Substitutions in an antibody Fv against an EfeO-type cupredoxin-like protein

The target was an EfeO-type cupredoxin-like domain-containing protein from Bacteroidota, or possibly one domain of it.

Target sequence: MACTSQKDSNKETQEAVHTATTQKVVIENMQFNPGQVTLMPGDTVLFINKDIVAHNVTEENKAWASPNLPANQEFKIKVDTSFNYFCSLHPVMKGKVIVEN

Starting Fv, with each chain numbered sequentially: VH: DVQLQESGPSLVKPSQTLSLTCSVTGDSITKRMWSWIRKFPGNRLEYMGYVDPDGRTLYNPSLKSRISITRDTSKNQYYLDLNSVTTEDTATYYCANLNRNYWGQGTLVTVSA VL: DIVLTQSPATLSVTPGNSVSLSCRASQSVKSSLHWYQQKSHESPRLLIKFASERLSGIPSRFSGSGSGTDFTLSINSVETEDFGMYFCQQVWSDVFTFGGGTKLEIK

Predicted structure:
């Protein structure tokens, strides 16, 4: 079949194409849940605050930070490189984004 | 599972300090936000304040000059001190983790001469 | 301070009928409003968080709606175990004020 030959040829010459995804991190009970996510370049992390106090997402060296997020507010970030982060309002709260190629 | 239990005197004289203890089992006192709430006769609830994982506190402005919330991490307990009480401080006092909806059973404190 | 006004103060209802409880905020709290039930000699029990998110284990006859300043707790087909006090709480501001409550009692 002509479609079969074309498909086989494309498999041999092409890597799998990753479709960008969104991973959810729920901020609840003074934790990032999950505390670690593993993504590919171009994926998005969605943080949503389910605590009644405000939280934020601050890169470990403070290179960037989300706004403070009151209860039920969200922050999205597209990721290309791995980073560690914390809540600057509650520094005991830490998390990690791992980006694998 | 997480449990909270209030303890302390049930009777306090006016002008004295009301002091209560919340004993926590099943979670670390240093990792969560812990609150005090009270219910007056007549069923009115008042949020009193919290202590966070870093030991920082927030107090209801109506109580700010009289309230102190502290903790003892070695005992896994946190405390309420309310200074200069009057009969209007008569209430059932609750300790709680409001982010997870864990409440103590409540303790009635009566302020009377 | 964000003031929450609950109405009515008392609702008398025959079991099997449906009721709606109102909570009005003095300024917008967006969806950051919780509903509690408290029966005599019990601690408050969270029913609905963030205006409409029913907690696991809460019967489906309870539902919440509203945003901004006007919020409603609905109880479809009230059962005898539903009688007691109902409180709203705003969780938009750190003071986390409570409403004055609505007493649900048997007619």
């Amino acid at each position: 079949m002509a479609c079969t030959s074309q498909k086989d040829s494309n498999k041999e010459t092409q890597e799998a194409v990753h479709t960008a995804t969104t991973q959810k991190v729920v901020i609840e009970n003074m934790q990032f849940n999950p505390g670690q996510v593993t993504l590919m370049p171009g994926d998005t992390v969605l943080f949503i605050n389910k605590d009644i106090v405000a939280h934020n997402v601050t890169e470990e060296n403070k290179a960037w930070a989300s706004p403070n997020l009151p209860a039920n507010q969200e922050f999205k970030i597209k990721v290309d490189t791995s980073f560690n982060y914390f809540c600057s309002l509650h520094p005991v709260m830490k998390g990690k984004v791992i980006v694998e190629n | 599972d997480v449990q909270l239990q209030e303890s302390g005197p049930s009777l306090v004289k006016p002008s004295q300090t009301l002091s209560l203890t919340c004993s926590v089992t099943g979670d670390s006192i240093t990792k969560r936000m812990w609150s005090w709430i009270r219910k007056f006769p007549g069923n009115r609830l008042e949020y009193m304040g919290y202590v966070d994982p870093d030991g920082r506190t927030l107090y209801n402005p109506s109580l700010k000059s009289r309230i102190s919330i502290t903790r003892d991490t070695s005992k896994n307990q946190y405390y309420l001190d309310l200074n200069s009480v009057t009969t209007e401080d008569t209430a059932t006092y609750y300790c709680a983790n409001l982010n997870r909806n864990y409440w103590g059973q409540g303790t009635l404190v009566t302020v009377s001469a | 301070d964000i003031v929450l006004t609950q109405s009515p103060a008392t609702l008398s209802v025959t079991p099997g009928n449906s009721v709606s409880l109102s909570c009005r905020a003095s300024q917008s709290v967006k969806s950051s409003l919780h509903w509690y039930q408290q029966k005599s000699h019990e601690s408050p029990r969270l029913l609905i968080k963030f205006a409409s998110e029913r907690l696991s284990g809460i019967p489906s006859r309870f539902s919440g709606s509203g945003s901004g300043t006007d919020f409603t707790l609905s109880i479809n087909s009230v059962e005898t175990e539903d009688f007691g006090m109902y409180f709203c709480q705003q969780v938009w501001s750190d003071v986390f004020t409570f409403g004055g409550g609505t007493k649900l009692e048997i007619k």

All structures and binding outcomes here were predicted from computer models, and none was measured.

The first variant, H:N99->G/L:D94->S, was predicted to bind far more weakly than the starting sequence (H: and L: mark the antibody's heavy and light chains, and target residues have no prefix). H:N99, in CDR-H3, had rested against D51 and hydrogen-bonded to it and to the backbone of I52, while L:D94 had no consistent target contact. The variant could not be placed reliably on the target. Glycine has no side chain to make those bonds, a plausible cause, although the substitutions were not tested separately.

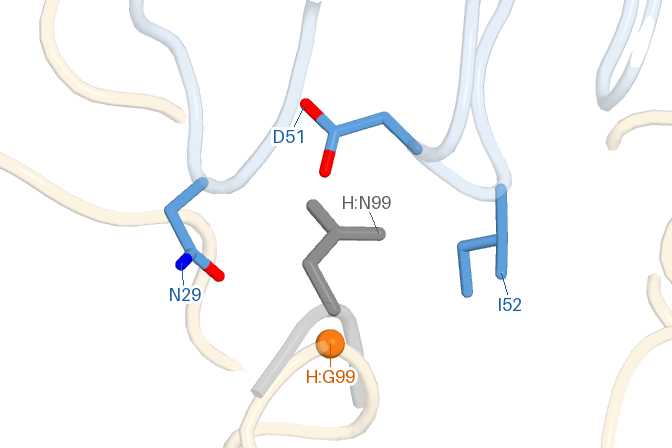
H:N99->G near N29, D51 and I52, with the old side chain in gray, the new one in orange and target residues in blue. The close-ups each come from a single predicted structure, whose polar contacts are dashed; some don't hold up in repeat predictions, and the text doesn't count them.

H:P53->R/L:F96->I also ranked far lower, and no dependable binding mode emerged. H:P53 in CDR-H2 had nestled against M30 and V92, and L:F96 in CDR-L3 against I52 and V53. Either a long, charged arginine beside nonpolar residues or the loss of the aromatic ring could have been responsible.

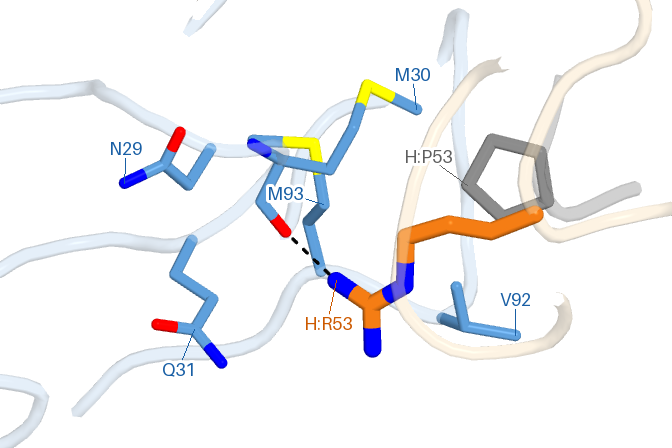
H:P53->R with target residues including M30, Q31 and V92.

H:P53->W alone was predicted to weaken binding greatly, again leaving the complex uncertain. Tryptophan is hydrophobic, so nonpolar character seemed insufficient beside M30 and V92. Proline's compact ring, which also restrains the loop backbone, may have been what suited this spot.

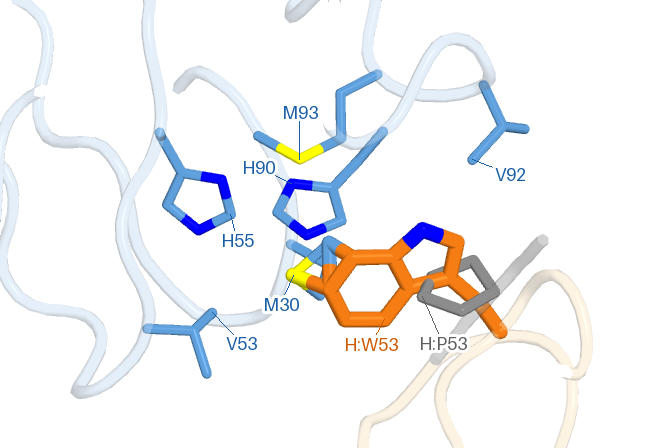
H:P53->W with target residues including M30, H90 and V92.

H:R32->L/L:V91->I was expected to be a much weaker binder. H:R32, in CDR-H1, had lain along N29 and hydrogen-bonded to its backbone and to Q31, bonds that a leucine side chain cannot make. L:V91 had contacted I52, where an extra carbon might have caused crowding. With no reliable model of the complex, neither explanation could be singled out.

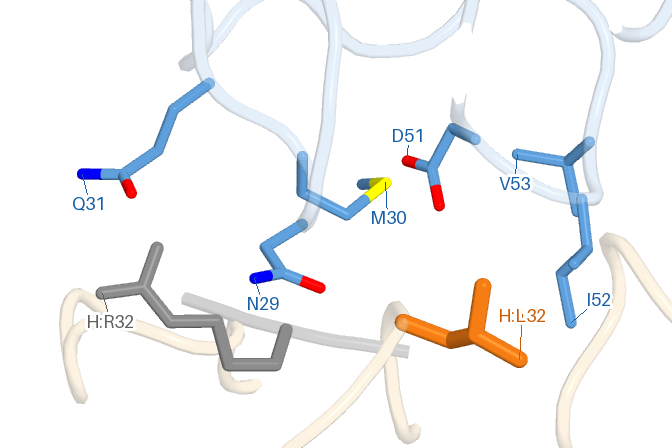
H:R32->L with target residues including N29, M30 and Q31.

Predicted binding was far worse for H:D52->N/L:E53->T, which had no well-defined placement either. H:D52 had sat against H90, and L:E53 in CDR-L2 had formed a salt bridge with K50. Both substitutions removed a negative charge, and the short, neutral threonine could not have replaced that ion pair, but their separate effects remained unknown.

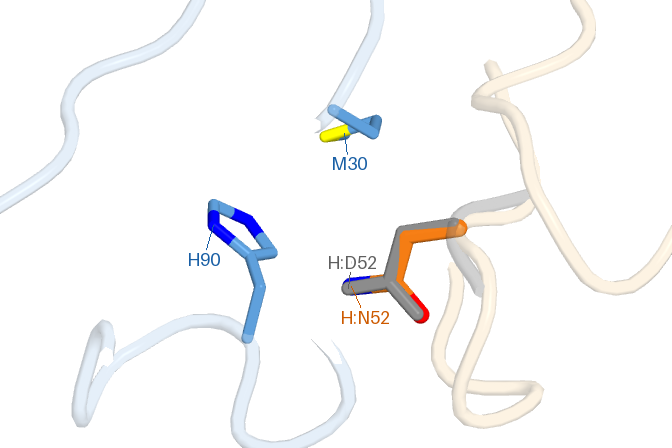
H:D52->N near M30 and H90, with the variant superimposed on the earlier design's pose.

H:P53->M ranked far below the parent sequence and gave no trustworthy complex. Even a flexible, nonpolar chain failed to stand in for proline against M30 and V92. Together with the tryptophan result, this suggested a need for small size or a rigid backbone.

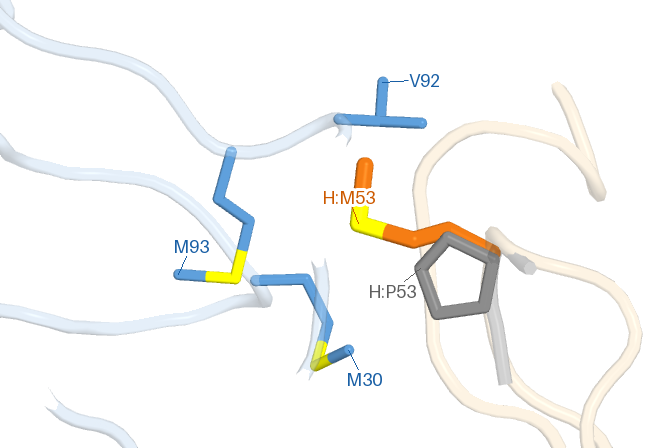
H:P53->M beside M30, V92 and M93.

With H:N99->M, the Fv was predicted to bind much more weakly, and its position on the target was unresolved. Methionine lacks the amide that had bonded to D51 and the I52 backbone. This single substitution supported the inference that the site needed a polar partner.

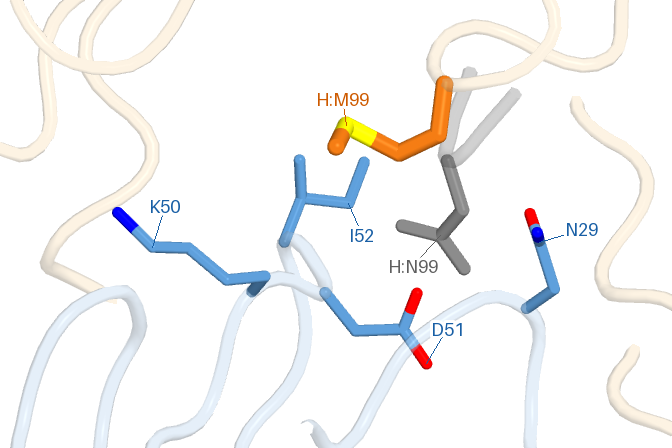
H:N99->M near N29, K50, D51 and I52.

H:D54->T was predicted to bind worse. The CDR-H2 aspartate had only grazed the target loop of L89, H90, P91 and V92, and threonine brushed the same loop except for V92. So small a difference in contacts did not explain the result.

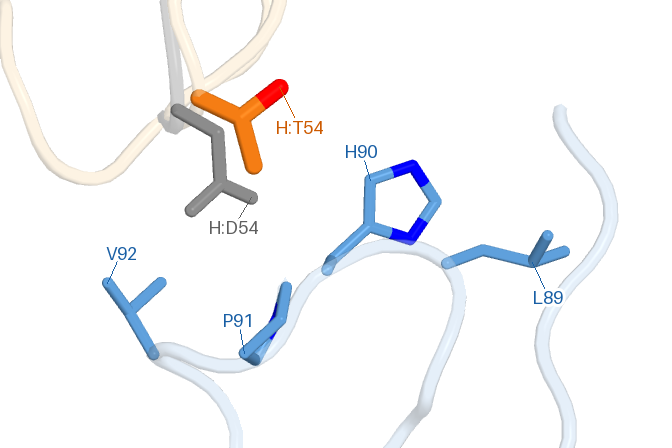
H:D54->T beside L89, H90, P91 and V92.

H:R32->Q ranked lower as well. The shorter glutamine lost the arginine's interactions with N29 and Q31 and merely skimmed M30. The hydrogen bond from H:N97 to N29 also disappeared, suggesting that the arginine helped organize neighboring contacts. The starting sequence remained the parent sequence.

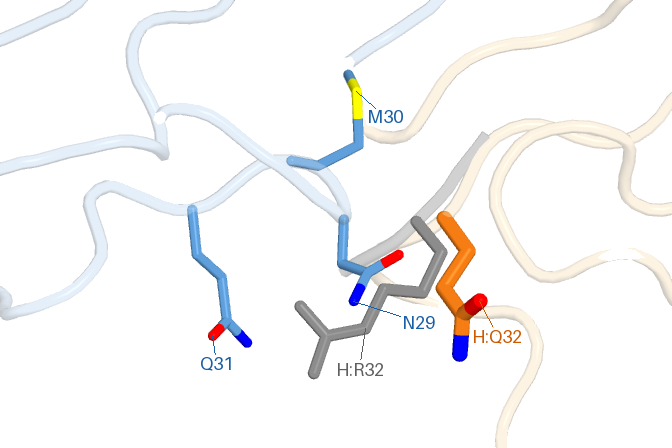
H:R32->Q near N29, M30 and Q31.

H:D54->N/L:S32->A was predicted to bind more tightly and became the parent sequence. H:N54 hydrogen-bonded to the backbone of L89, while H:R56 lost its own bond there. Unlike aspartate or threonine, asparagine carries an amide NH2, which could suit a backbone carbonyl at that distance. In CDR-L1, L:A32 gave up the serine's hydrogen bond to the A71 backbone and kept only a glancing contact. The improvement belonged to the pair, since neither substitution was tested alone.

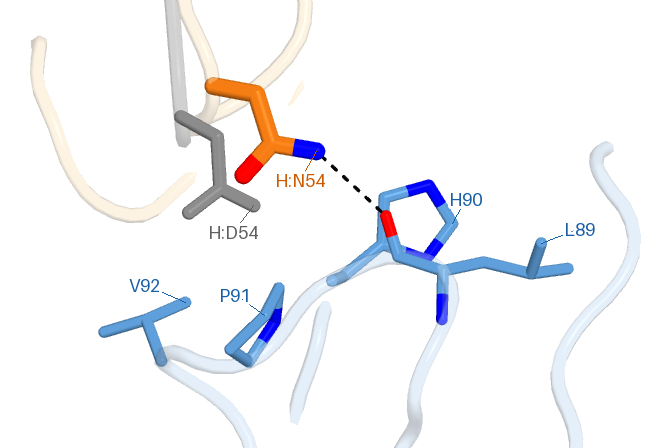
H:D54->N beside L89, H90, P91 and V92.

Adding H:M33->L was predicted to strengthen binding further, and it too was carried into the parent sequence. The CDR-H1 methionine had contacted M30, I52 and V53. Leucine kept M30 and V53 but not I52, and L:F96 lost its contact with V53. Contacts alone did not account for the gain, although the less flexible leucine may have fitted this hydrophobic patch more snugly.

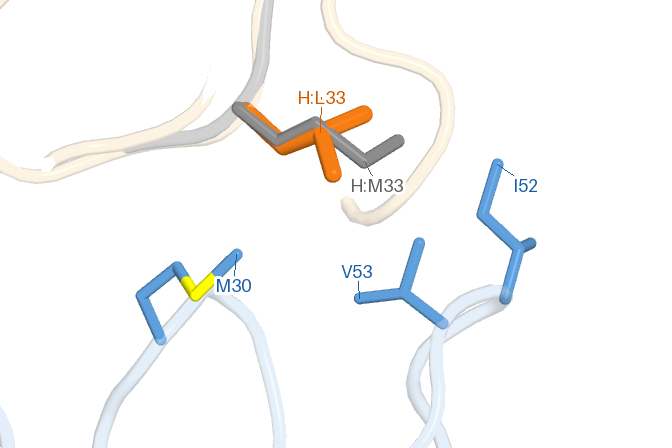
H:M33->L against M30, I52 and V53.

H:R32->Q, now in the updated parent sequence, was expected to be a far weaker binder. Glutamine preserved the hydrogen bond to the N29 backbone this time, but lost the arginine's close fit against N29 and Q31. The bond from H:N97 to N29 vanished again, so the backbone bond by itself was apparently not enough.

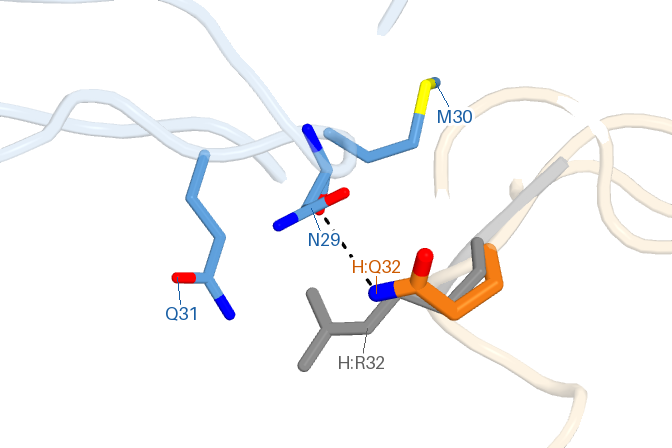
H:R32->Q in the updated parent sequence, near N29, M30 and Q31.

H:N97->Y, in CDR-H3, ranked far lower. Tyrosine still hydrogen-bonded to N29, as asparagine had. However, H:R32 lost its bond to the N29 backbone and its contact with Q31, and H:N54 lost its bond to L89. The bulky ring probably preserved its own interaction at the cost of shifting others.

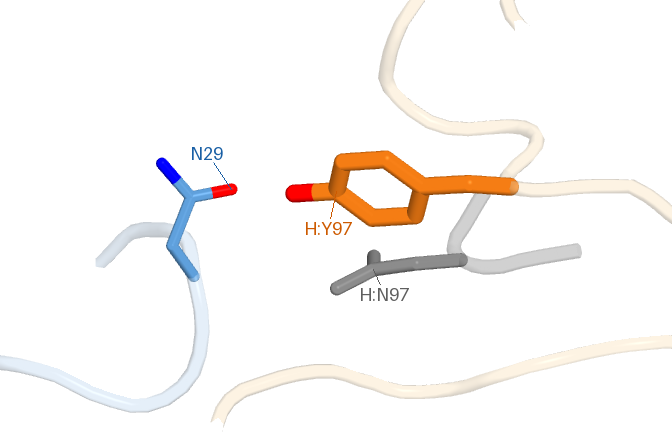
H:N97->Y next to N29.

H:R32->D was predicted to bind far worse. Aspartate still lay against N29, but lacked the backbone bond and the Q31 contact, and brought a negative charge close to D51. L:S31 gained a hydrogen bond to N72, while H:P53 lost V92, H:N54 lost L89 and H:N97 lost N29. Repulsion may have added to the cost of removing arginine, which neutral replacements had also incurred.

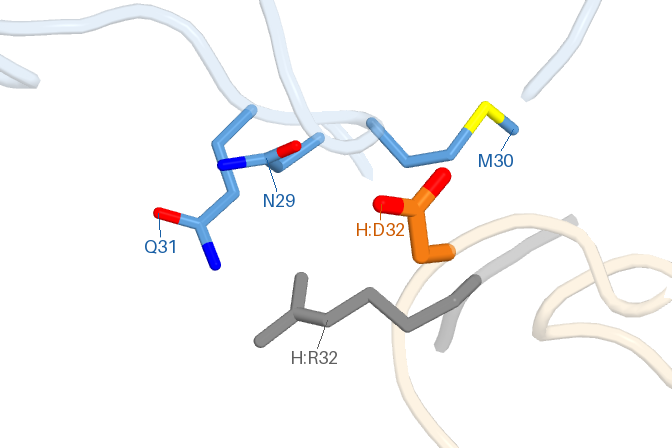
H:R32->D near N29, M30 and Q31.

H:Y50->V/L:F96->M was expected to be a much weaker binder and yielded no convincing complex. H:Y50 in CDR-H2 had rested on V53, and L:F96 on I52. Both replacements were hydrophobic, but may have covered these side chains less well than the broad aromatic rings. The loss could not be assigned to either one.

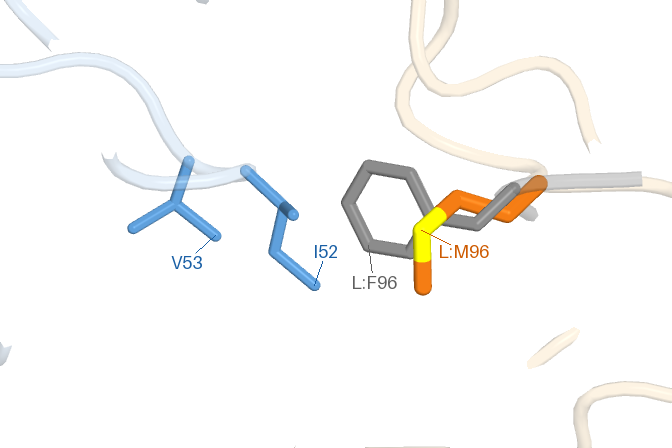
L:F96->M near I52 and V53, with the variant superimposed on the earlier design's pose.

H:R32->N/L:W92->Y ranked far below the parent sequence. Asparagine contacted M30 instead of N29 and Q31. In CDR-L3, tryptophan had covered P70 and Q73, whereas the smaller tyrosine only skimmed P70. L:S31 gained a bond to N72 and L:F96 regained V53, but H:P53 lost V92 and H:N97 again lost N29. The result matched the other H:R32 replacements, though the light-chain substitution may have contributed.

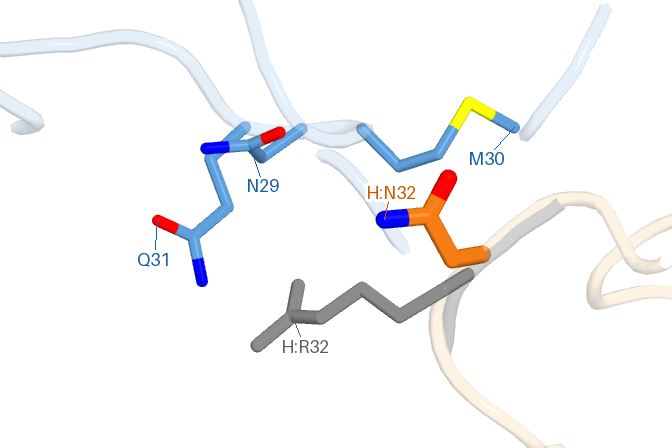
H:R32->N near N29, M30 and Q31.

The best design overall carried H:M33->L/H:D54->N/L:S32->A. It was predicted to bind far better than the starting Fv, with moderate confidence in its modeled interface.

Final Fv: VH: DVQLQESGPSLVKPSQTLSLTCSVTGDSITKRLWSWIRKFPGNRLEYMGYVDPNGRTLYNPSLKSRISITRDTSKNQYYLDLNSVTTEDTATYYCANLNRNYWGQGTLVTVSA VL: DIVLTQSPATLSVTPGNSVSLSCRASQSVKSALHWYQQKSHESPRLLIKFASERLSGIPSRFSGSGSGTDFTLSINSVETEDFGMYFCQQVWSDVFTFGGGTKLEIK

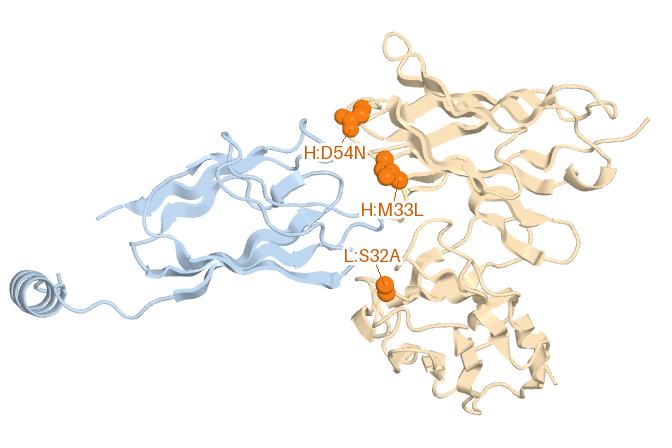
The whole final complex, with the target in pale blue, the Fv in pale orange and side chains that differ from the start as orange spheres.

Against this target, the predictions favored precise polar contacts alongside a closely fitted hydrophobic patch. At N29 and Q31, they favored the long, positively charged H:R32, with the small amide of H:N97 also bonding to N29. Asparagine suited H:N99, facing D51 and the I52 backbone, and H:N54, facing the L89 backbone, although the latter was only tested together with L:A32. On the patch formed by M30, I52, V53 and V92, they favored leucine at H:L33 and the compact proline at H:P53.

The best model also retained H:Y50 on V53, and H:L98, L:V91 and L:F96 on I52. The aromatic L:F50 covered K50, A71 and N72, and L:W92 covered P70 and Q73, while salt bridges joined L:K49 to E28 and L:E53 to K50. These positions were either untested or changed only in pairs, so their individual importance was less certain. The predictions argued against shortening H:R32 or reversing its charge, putting larger side chains in place of H:P53 or H:N97, removing the amide of H:N99, and using threonine in place of H:N54.